One aspartate stood out on the face of the target considered here. It was the only acidic side chain in a patch made mostly of small, greasy and basic residues, and it sat at the end of a helix, just before a glycine. The target was the NifU C-terminal domain-containing protein, a bacterial protein of the NIF system, which helps assemble iron-sulfur clusters. The binder was a nanobody, changed by one or two edits at a time, with each variant compared against the current lead. All structures and binding outcomes below came from a structure prediction model; nothing was measured in an assay.

Target sequence: MKKLKGPVARGEELKKKVLAGLDKVRPHLVADGGDVELVEIDEERMVVKVRLTGACGGCPSASMTLKSGVEAQVRKAAPEIEGVEPV

Starting nanobody: QVQLVESGGGLVQAGGSLRLSCAASGRISPNYAFGWFRQAPGKERDIVAAINISKDHAYYADSVKGRFTISRDNAKNTVYLQMNSLKPEDTAVYYCNAFLFSISYGVKYESWGQGTQVTVSS

The two are predicted to dock like this:
């Protein structure tokens, strides 16, 4: 049984880091007519769930591109995060 | 190689208004957005508002919604920030920049200029 790793950001600390990452991309998304909202952080999988809205929310190829760019920025701010998933 | 020059800052009493201008030299790709940012002493530089170079959609930080308006004049290669109902907490150096959303890197900014000081006295 692996011991728990040292202090990995959780709860409010992790949420602050994730929101900081989302805030870096949101202005560009909103200027393009879309948006991104944090829905929840799955701390068992270390996955951030987001809602993509507006022009970006209904197009699969735009959603894939957006997911990859959003994920890259979130992981810069919160390296603990394994991925970003749209809901 | 785009150079962005900010102007229009100054000292104003709370409740007052200022209009900032950002003149771009050189060509900016249609995929870019323009943004206004501010940095108060001891704080990080934060985005205030953004507008796409070719679309009408604008972004505003929650702290300035309803008070600030971003606009652009593509013929003059200039972006504006109309700041109304100013508060002392709006005191900062204001910068403009152009930025692009990159799949592999996130947000990529051009070079920062000197900025323009806005001081709001109570």
């Amino acid at each position: 049984m692996k011991k728990l790793k040292g202090p990995v950001a959780r709860g409010e600390e992790l949420k602050k880091k994730v929101l900081a990452g989302l805030d870096k991309v949101r202005p560009h998304l909103v200027a393009d007519g879309g948006d991104v909202e944090l829905v929840e952080i799955d701390e068992e999988r270390m996955v951030v769930k987001v809602r993509l809205t507006g022009a970006c929310g209904g197009c699969p190829s735009a959603s894939m591109t957006l997911k990859s760019g959003v994920e890259a920025q979130v992981r810069k701010a919160a390296p603990e995060i394994e991925g970003v998933e749209p809901v | 190689q785009v150079q962005l020059v900010e102007s229009g800052g100054g000292l104003v009493q709370a409740g007052g208004s200022l209009r900032l201008s950002c003149a771009a030299s050189g060509r900016i790709s249609p995929n870019y957005a323009f943004g206004w940012f501010r940095q108060a002493p001891g704080k990080e530089r934060d985005i205030v508002a953004a507008i796409n170079i070719s679309k009408d959609h604008a972004y505003y930080a929650d702290s300035v919604k309803g008070r600030f308006t971003i606009s652009r004049d593509n013929a003059k290669n200039t972006v504006y920030l109309q700041m109304n109902s100013l508060k002392p907490e709006d005191t900062a150096v204001y910068y403009c920049n152009a930025f692009l959303f990159s799949i592999s890197y996130g947000v990529k900014y051009e070079s920062w200029g000197q900025g323009t000081q806005v001081t709001v006295s109570s």

The aspartate was D32 of the target. Near it on the same helix lay K24, V25, P27, H28, V30 and A31, with G33 just beyond. A second helix supplied T65, L66, S68, G69, V70, A72, Q73 and K76. The starting nanobody was not placed against the target with any confidence, so its contacts could not be read, and it served as the first current lead.

The first variant carried two edits in the binder, A to K at position 33 in CDR1 and L to G at position 100 in CDR3. The binding verdict was a predicted worsening, and the starting nanobody stayed the current lead. Neither the old residues nor the new ones had a trustworthy position at the interface. K33 brought a positive charge and G100 removed a greasy side chain, but the contacts gave no explanation for the result.

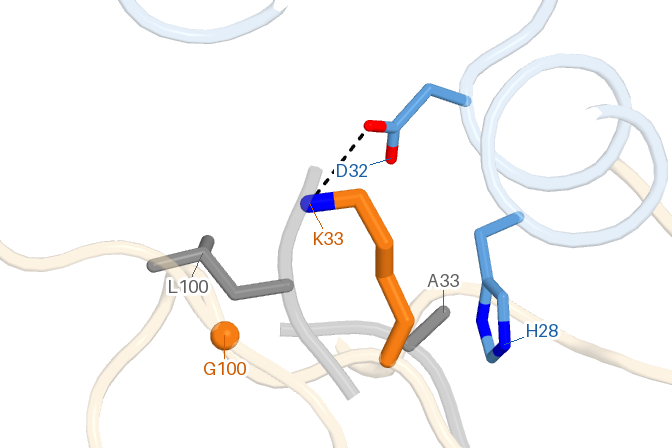
A to K at position 33 and L to G at position 100, with the old side chains in gray, the new ones in orange, and H28 and D32 of the target in blue. In every panel, a dashed line is a polar contact in that particular model; the text goes by what most predictions agree on, which may be fewer bonds.

The next variant paired K to G at position 55 with A to T at position 58, both in CDR2. With these edits in place, the binder was predicted to bind the target worse, and the lead did not change. The placement was again unreliable before and after. The edits took away a long, charged side chain and added a small polar one, and nothing in the model showed which of the two mattered.

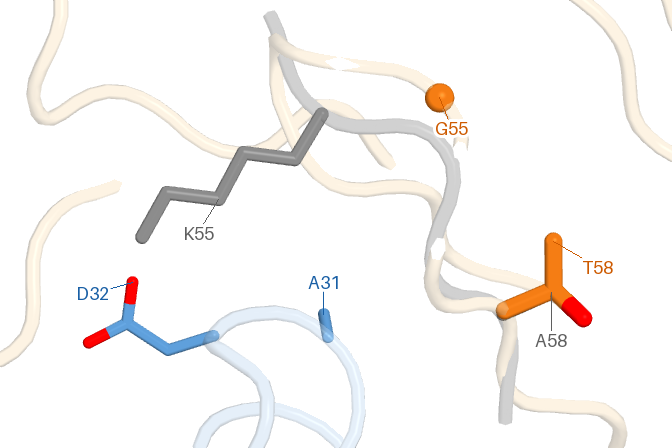
K to G at position 55 and A to T at position 58, drawn with A31 and D32 of the target.

CDR2 was edited again with H to I at position 57 and Y to F at position 59. In terms of predicted binding, the pair was a step backward from the current lead and was not kept. I57 could no longer hydrogen bond through its side chain, and F59 had lost the tyrosine hydroxyl. Whether either loss counted could not be told, since no dependable contacts were available for comparison.

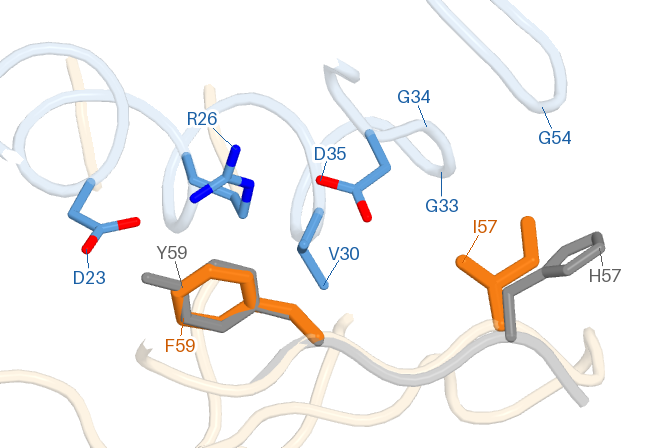
H to I at position 57 and Y to F at position 59, drawn with target residues including V30, G33 and D35.

A CDR3 variant followed, with S to K at position 102 and G to S at position 106. Under these edits the predicted affinity moved downward, so the starting nanobody remained the lead. K102 put a positive charge where there had been a small polar residue, and S106 gave up glycine's flexibility. Neither position could be confidently assigned a contact, so the cause stayed open.

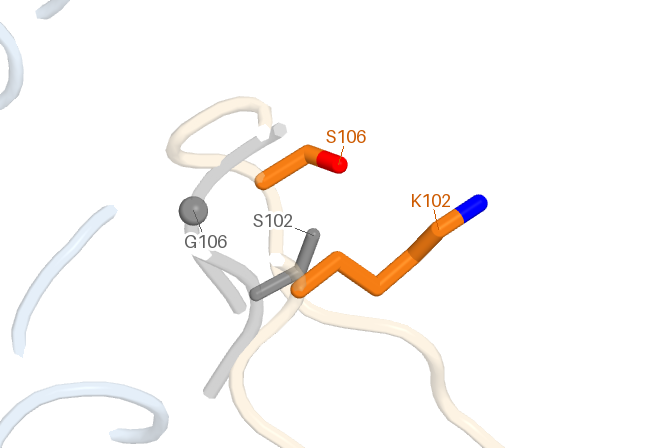
S to K at position 102 and G to S at position 106, with no target residue close enough to be drawn.

Position 102 was then edited alone, from S to E. The outcome was a predicted stabilization of the complex with the target, and E102 was carried forward in the new current lead. The model now gave a placement that could be read, yet E102 itself only grazed G69 of the target. So slight a contact did not explain the gain, although the edit was the only difference between the two designs.

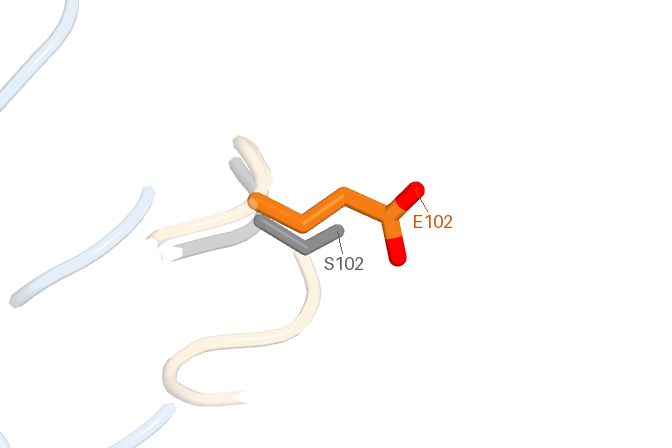
S to E at position 102, with no target residue close enough to be drawn.

With contacts now readable, H to R at position 57 in CDR2 was evaluated for its effect on binding, and the predicted call was unfavorable. The lead kept H57. That histidine had rested against A31, D32 and G33 of the target, and its side chain had hydrogen bonded to the backbone of G33. With R57 the confident placement was gone. The longer arginine may have been too large for a spot lined by such small residues, though this is only an inference.

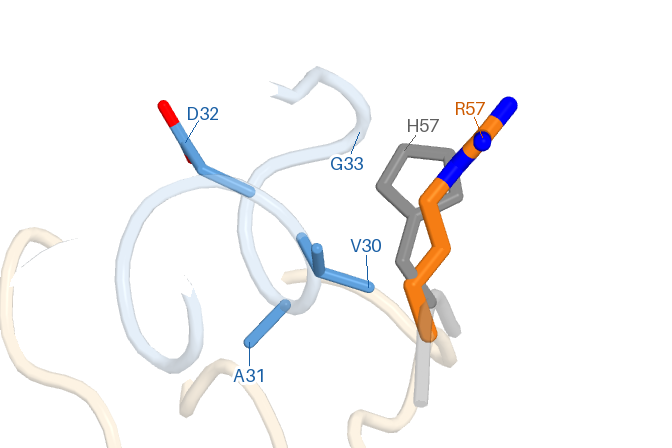
H to R at position 57, drawn with V30, A31, D32 and G33 of the target.

Another variant joined K to N at position 55 in CDR2 with F to Q at position 101 in CDR3. The binding verdict was a large predicted worsening, and both edits were dropped. In the lead, K55 had lain against D32, while F101 had been buried among V25, H28, L66, G69 and V70 and had hydrogen bonded to H28 through its backbone. Neither set of contacts could be confirmed afterward. Polar Q101 probably suited that largely greasy surface poorly, but the loss of K55's charge was not separated from it.

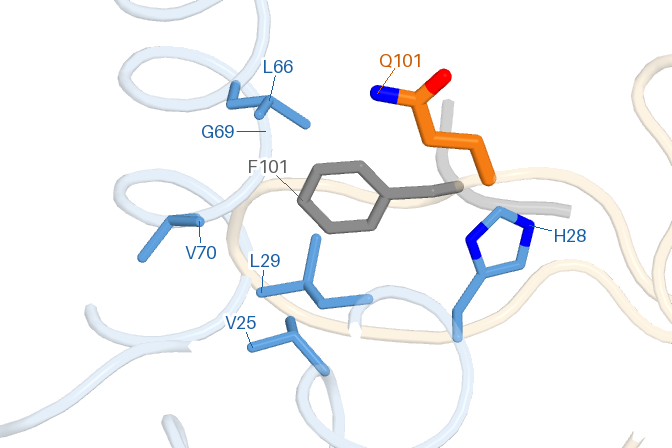
F to Q at position 101, from the variant that also changed position 55, drawn with target residues including V25, H28, L66 and V70.

N to V at position 52 in CDR2 came together with V to H at position 107 in CDR3. With both in place, the binder was predicted to bind the target far worse, and the lead stood. N52 had touched A31 and hydrogen bonded to D32, while V107 had covered V25 and used its backbone to hydrogen bond to Q73. A valine side chain cannot form a hydrogen bond, which may have cost the contact with D32, but the share due to H107 remained unknown.

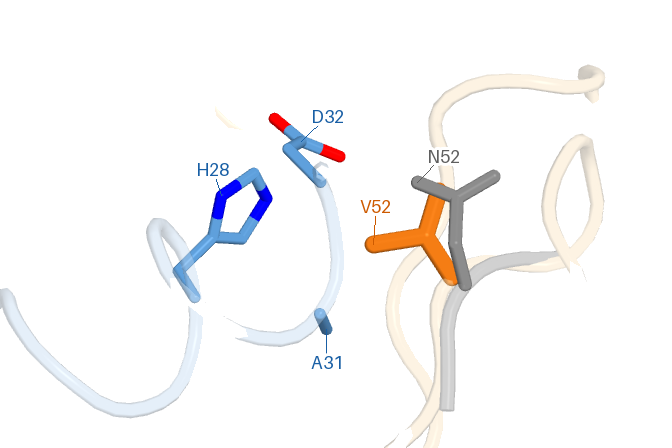
N to V at position 52, from the variant that also changed position 107, drawn with H28, A31 and D32 of the target.

Position 52 changed again, this time from N to Y, along with F to H at position 99 in CDR3. In terms of predicted binding, this was a long step backward from the current lead, which was retained. N52 had the same contacts with A31 and D32 as before, and F99 had leaned on H28. No reliable contacts survived the change. Y52 was much bulkier than asparagine and H99 more polar than phenylalanine, and either could have been at fault.

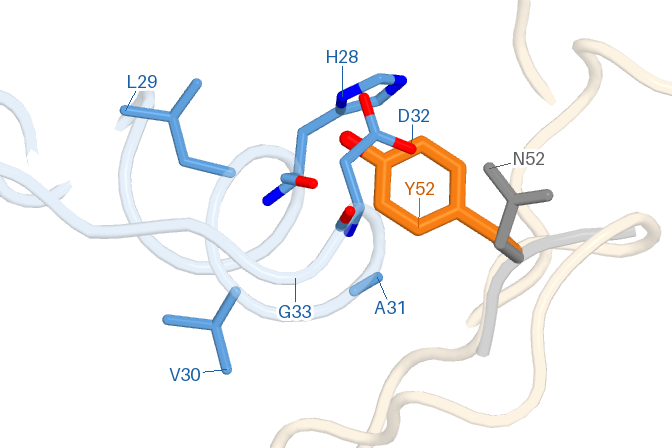
N to Y at position 52, from the variant that also changed position 99, drawn with target residues including H28, A31 and D32.

The next variant took A to K at position 33 in CDR1 and F to L at position 101 in CDR3. Under these edits the predicted affinity moved sharply upward, and both were carried forward. A33 had only brushed H28 and A31. K33 lay against H28, A31 and D32 and formed a salt bridge with D32, a pairing of opposite charges that plausibly helped. L101 kept its contacts with V25, H28 and G69 and its backbone hydrogen bond to H28, but lost L66 and V70. A backbone hydrogen bond from N31 to H28 also disappeared. The two edits were not tested apart.

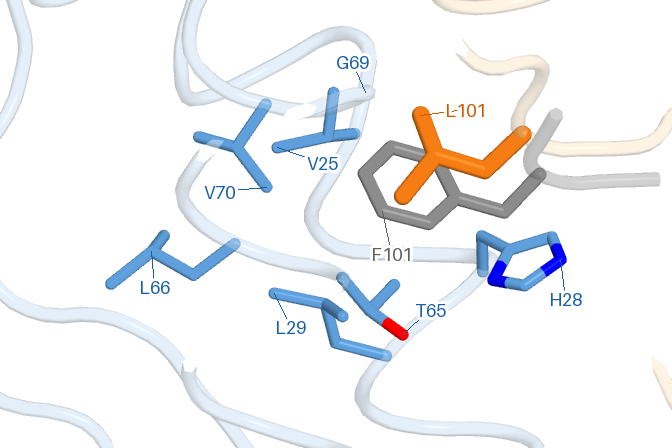
F to L at position 101, from the variant that also changed position 33, drawn with target residues including V25, H28, L66 and V70.

K to Y at position 33 was then combined with Y to A at position 59 in CDR2. The outcome was a strong predicted destabilization of the complex with the target, so K33 and Y59 stayed in the lead. Y33 had no positive charge with which to keep the salt bridge to D32. A59 was too small to replace the tyrosine that had covered P27 and V30. Both losses fit the result, and their weights could not be divided.

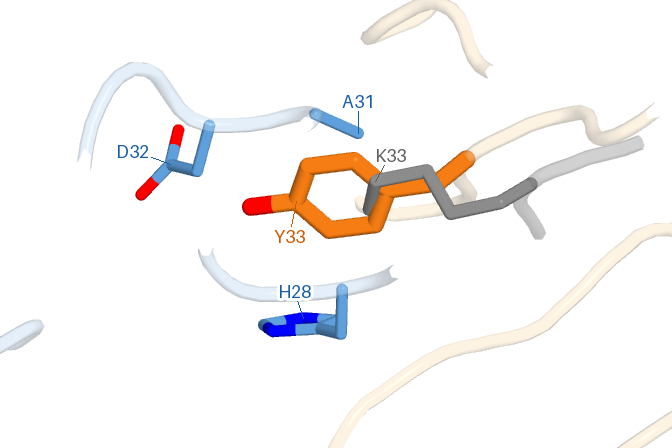
K to Y at position 33, from the variant that also changed position 59, drawn with H28, A31 and D32 of the target.

S to R at position 104 in CDR3 was evaluated alone, and the predicted call was strongly unfavorable. The lead kept S104. That serine had only skimmed S68 and A72 of the target, and with R104 the confident placement was lost. Arginine's added bulk may have been hard to fit there in this version of the binder, but the slight original contacts did not account for so large a drop.

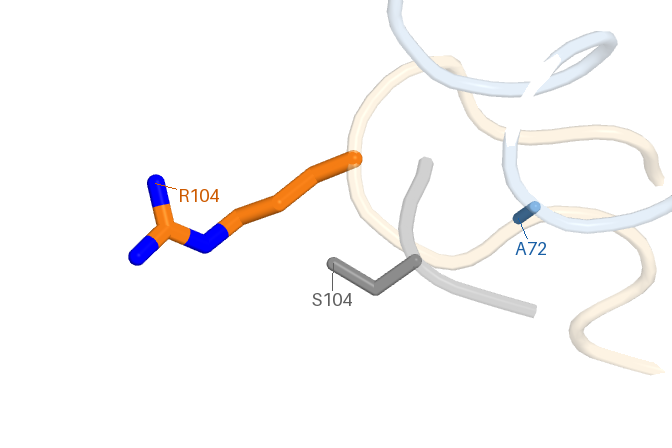
S to R at position 104, drawn with A72 of the target.

Two CDR3 edits came next, L to G at position 100 and I to P at position 103. The binding verdict was a predicted improvement, and both entered the current lead. G100, like L100, did little more than graze H28. P103 rested on T65, whereas I103 had rested on S68. Elsewhere, N31 regained its backbone hydrogen bond to H28, and the H57 side chain hydrogen bonded to the backbone of D32, while N52 no longer lay against A31. Proline's rigidity may have helped settle the loop, but the edits were not separated.

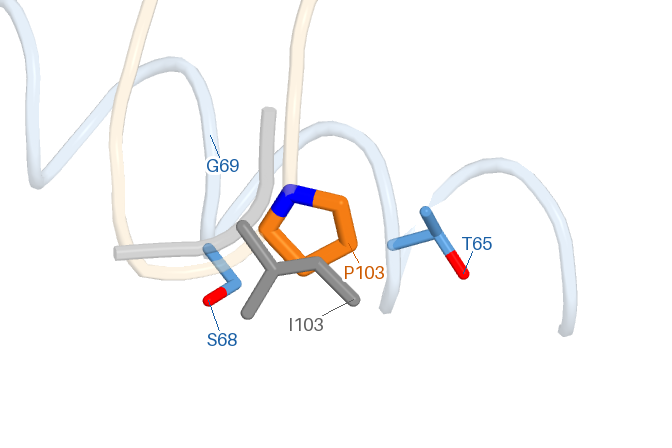
I to P at position 103, from the variant that also changed position 100, drawn with T65, S68 and G69 of the target.

The following variant carried I to L at position 51 and Y to H at position 59, both in CDR2. With them in place, the binder was predicted to bind the target worse, and neither was kept. L51 brushed A31 just as I51 had. H59 still touched V30 but no longer reached P27, which fits its smaller size. N31 lost its hydrogen bond to H28, and the H57 side chain switched its hydrogen bond from the backbone of D32 to that of A31.

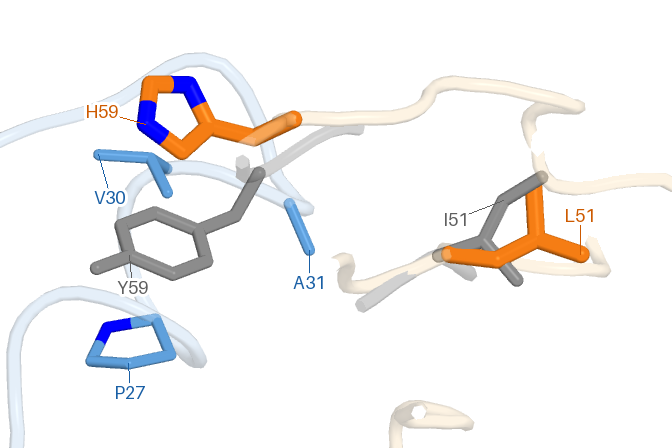
I to L at position 51 and Y to H at position 59, drawn with P27, V30 and A31 of the target.

S to R at position 104 was tried once more, now in the lead with G100 and P103. In terms of predicted binding, it was neither a clear gain nor a loss, and S104 was retained. Here S104 hydrogen bonded to S68 through both its backbone and its side chain. R104 kept hydrogen bonds to S68 through its backbone, which may be why the change in side chain cost so little.

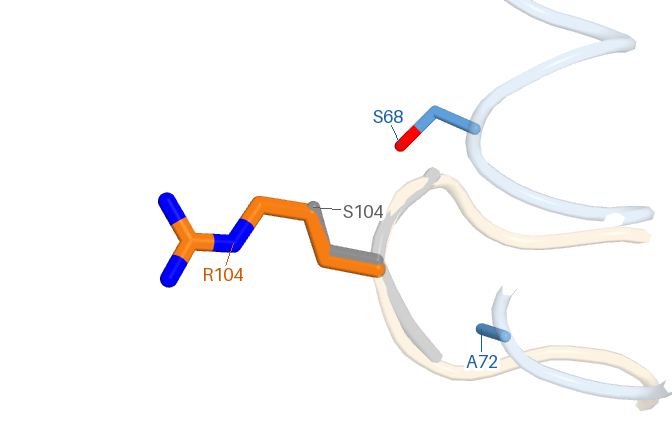
S to R at position 104 in the later lead, drawn with S68 and A72 of the target.

A to D at position 58 and Y to V at position 59 formed another CDR2 variant. Under these edits the predicted affinity moved sharply downward, and the lead was unchanged. A58 had lightly touched V30 and A31, and Y59 had covered P27 and V30. D58 placed a charge beside greasy residues, and V59 offered less surface than tyrosine. Either could have contributed to the loss of a confident placement.

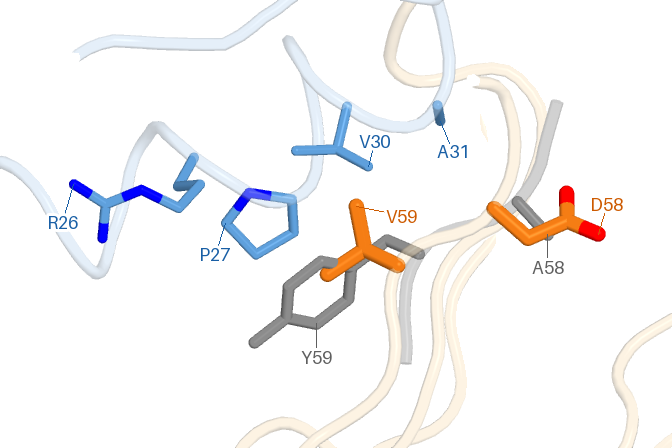
A to D at position 58 and Y to V at position 59, drawn with R26, P27, V30 and A31 of the target.

One more variant combined N to D at position 52 with F to L at position 99. The outcome was a large predicted destabilization of the complex with the target, and the lead kept N52 and F99. N52 had hydrogen bonded to D32, and F99 had lain against P27 and H28. D52 would have faced D32 with a like charge, a plausible source of repulsion, while L99 gave up the aromatic ring. The two effects were not isolated.

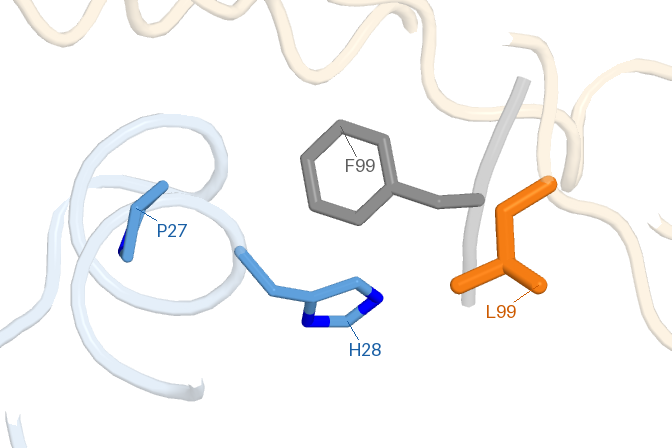
F to L at position 99, from the variant that also changed position 52, drawn with P27 and H28 of the target.

The overall best design was therefore the lead that combined K33, G100, L101, E102 and P103. It was predicted to bind far better than the starting nanobody, with a confidently modelled interface.

Best design: QVQLVESGGGLVQAGGSLRLSCAASGRISPNYKFGWFRQAPGKERDIVAAINISKDHAYYADSVKGRFTISRDNAKNTVYLQMNSLKPEDTAVYYCNAFGLEPSYGVKYESWGQGTQVTVSS

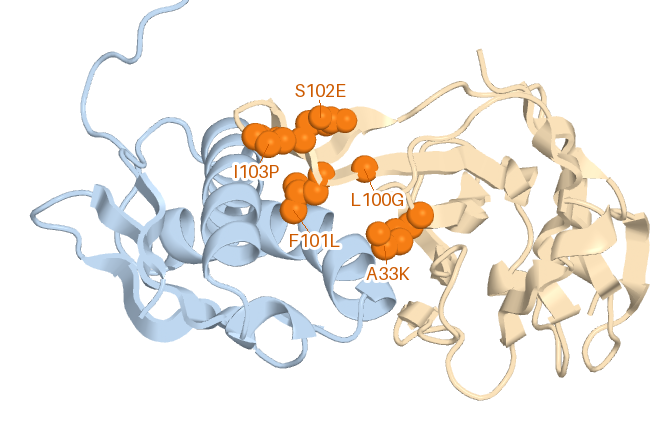
The whole complex, with the target in pale blue, the binder in pale orange, and the side chains that differ from the start as orange spheres.

For this target, the predictions favored a binder that answered D32 with positive charge and hydrogen bonding. K33 supplied the salt bridge, although its large gain came alongside L101, and the same lysine had not helped when paired with G100 in the starting nanobody. N52 hydrogen bonded to D32, and V, Y and D at that position all fared far worse, each with a second edit that might share the blame. H57 reached the backbone of D32 and G33. R was worse there even as a lone edit, so more positive charge near D32 was not always an advantage.

Around P27, H28 and V30, the predictions favored broad aromatic side chains. Y59 covered P27 and V30, and F, A, H and V in its place all accompanied losses. F99 lay on P27 and H28, and neither H nor L was a successful replacement. None of these edits was tested alone, so the preference is likely rather than settled. Position 101 called for a greasy residue against V25, H28 and G69: L was part of a strong gain, while Q was part of a strong loss.

At the second helix, the favored CDR3 loop had P103 against T65, S104 hydrogen bonded to S68, and V107 over K24, V25 and Q73. The tolerance for R104 depended on the rest of the binder, since it was harmful before G100 and P103 were present and nearly neutral afterward. E102 helped on its own for reasons the contacts did not reveal. The predictions advised against bulk at position 57, negative charge at position 52 facing D32, and small or polar replacements for the large side chains covering P27, H28 and V25.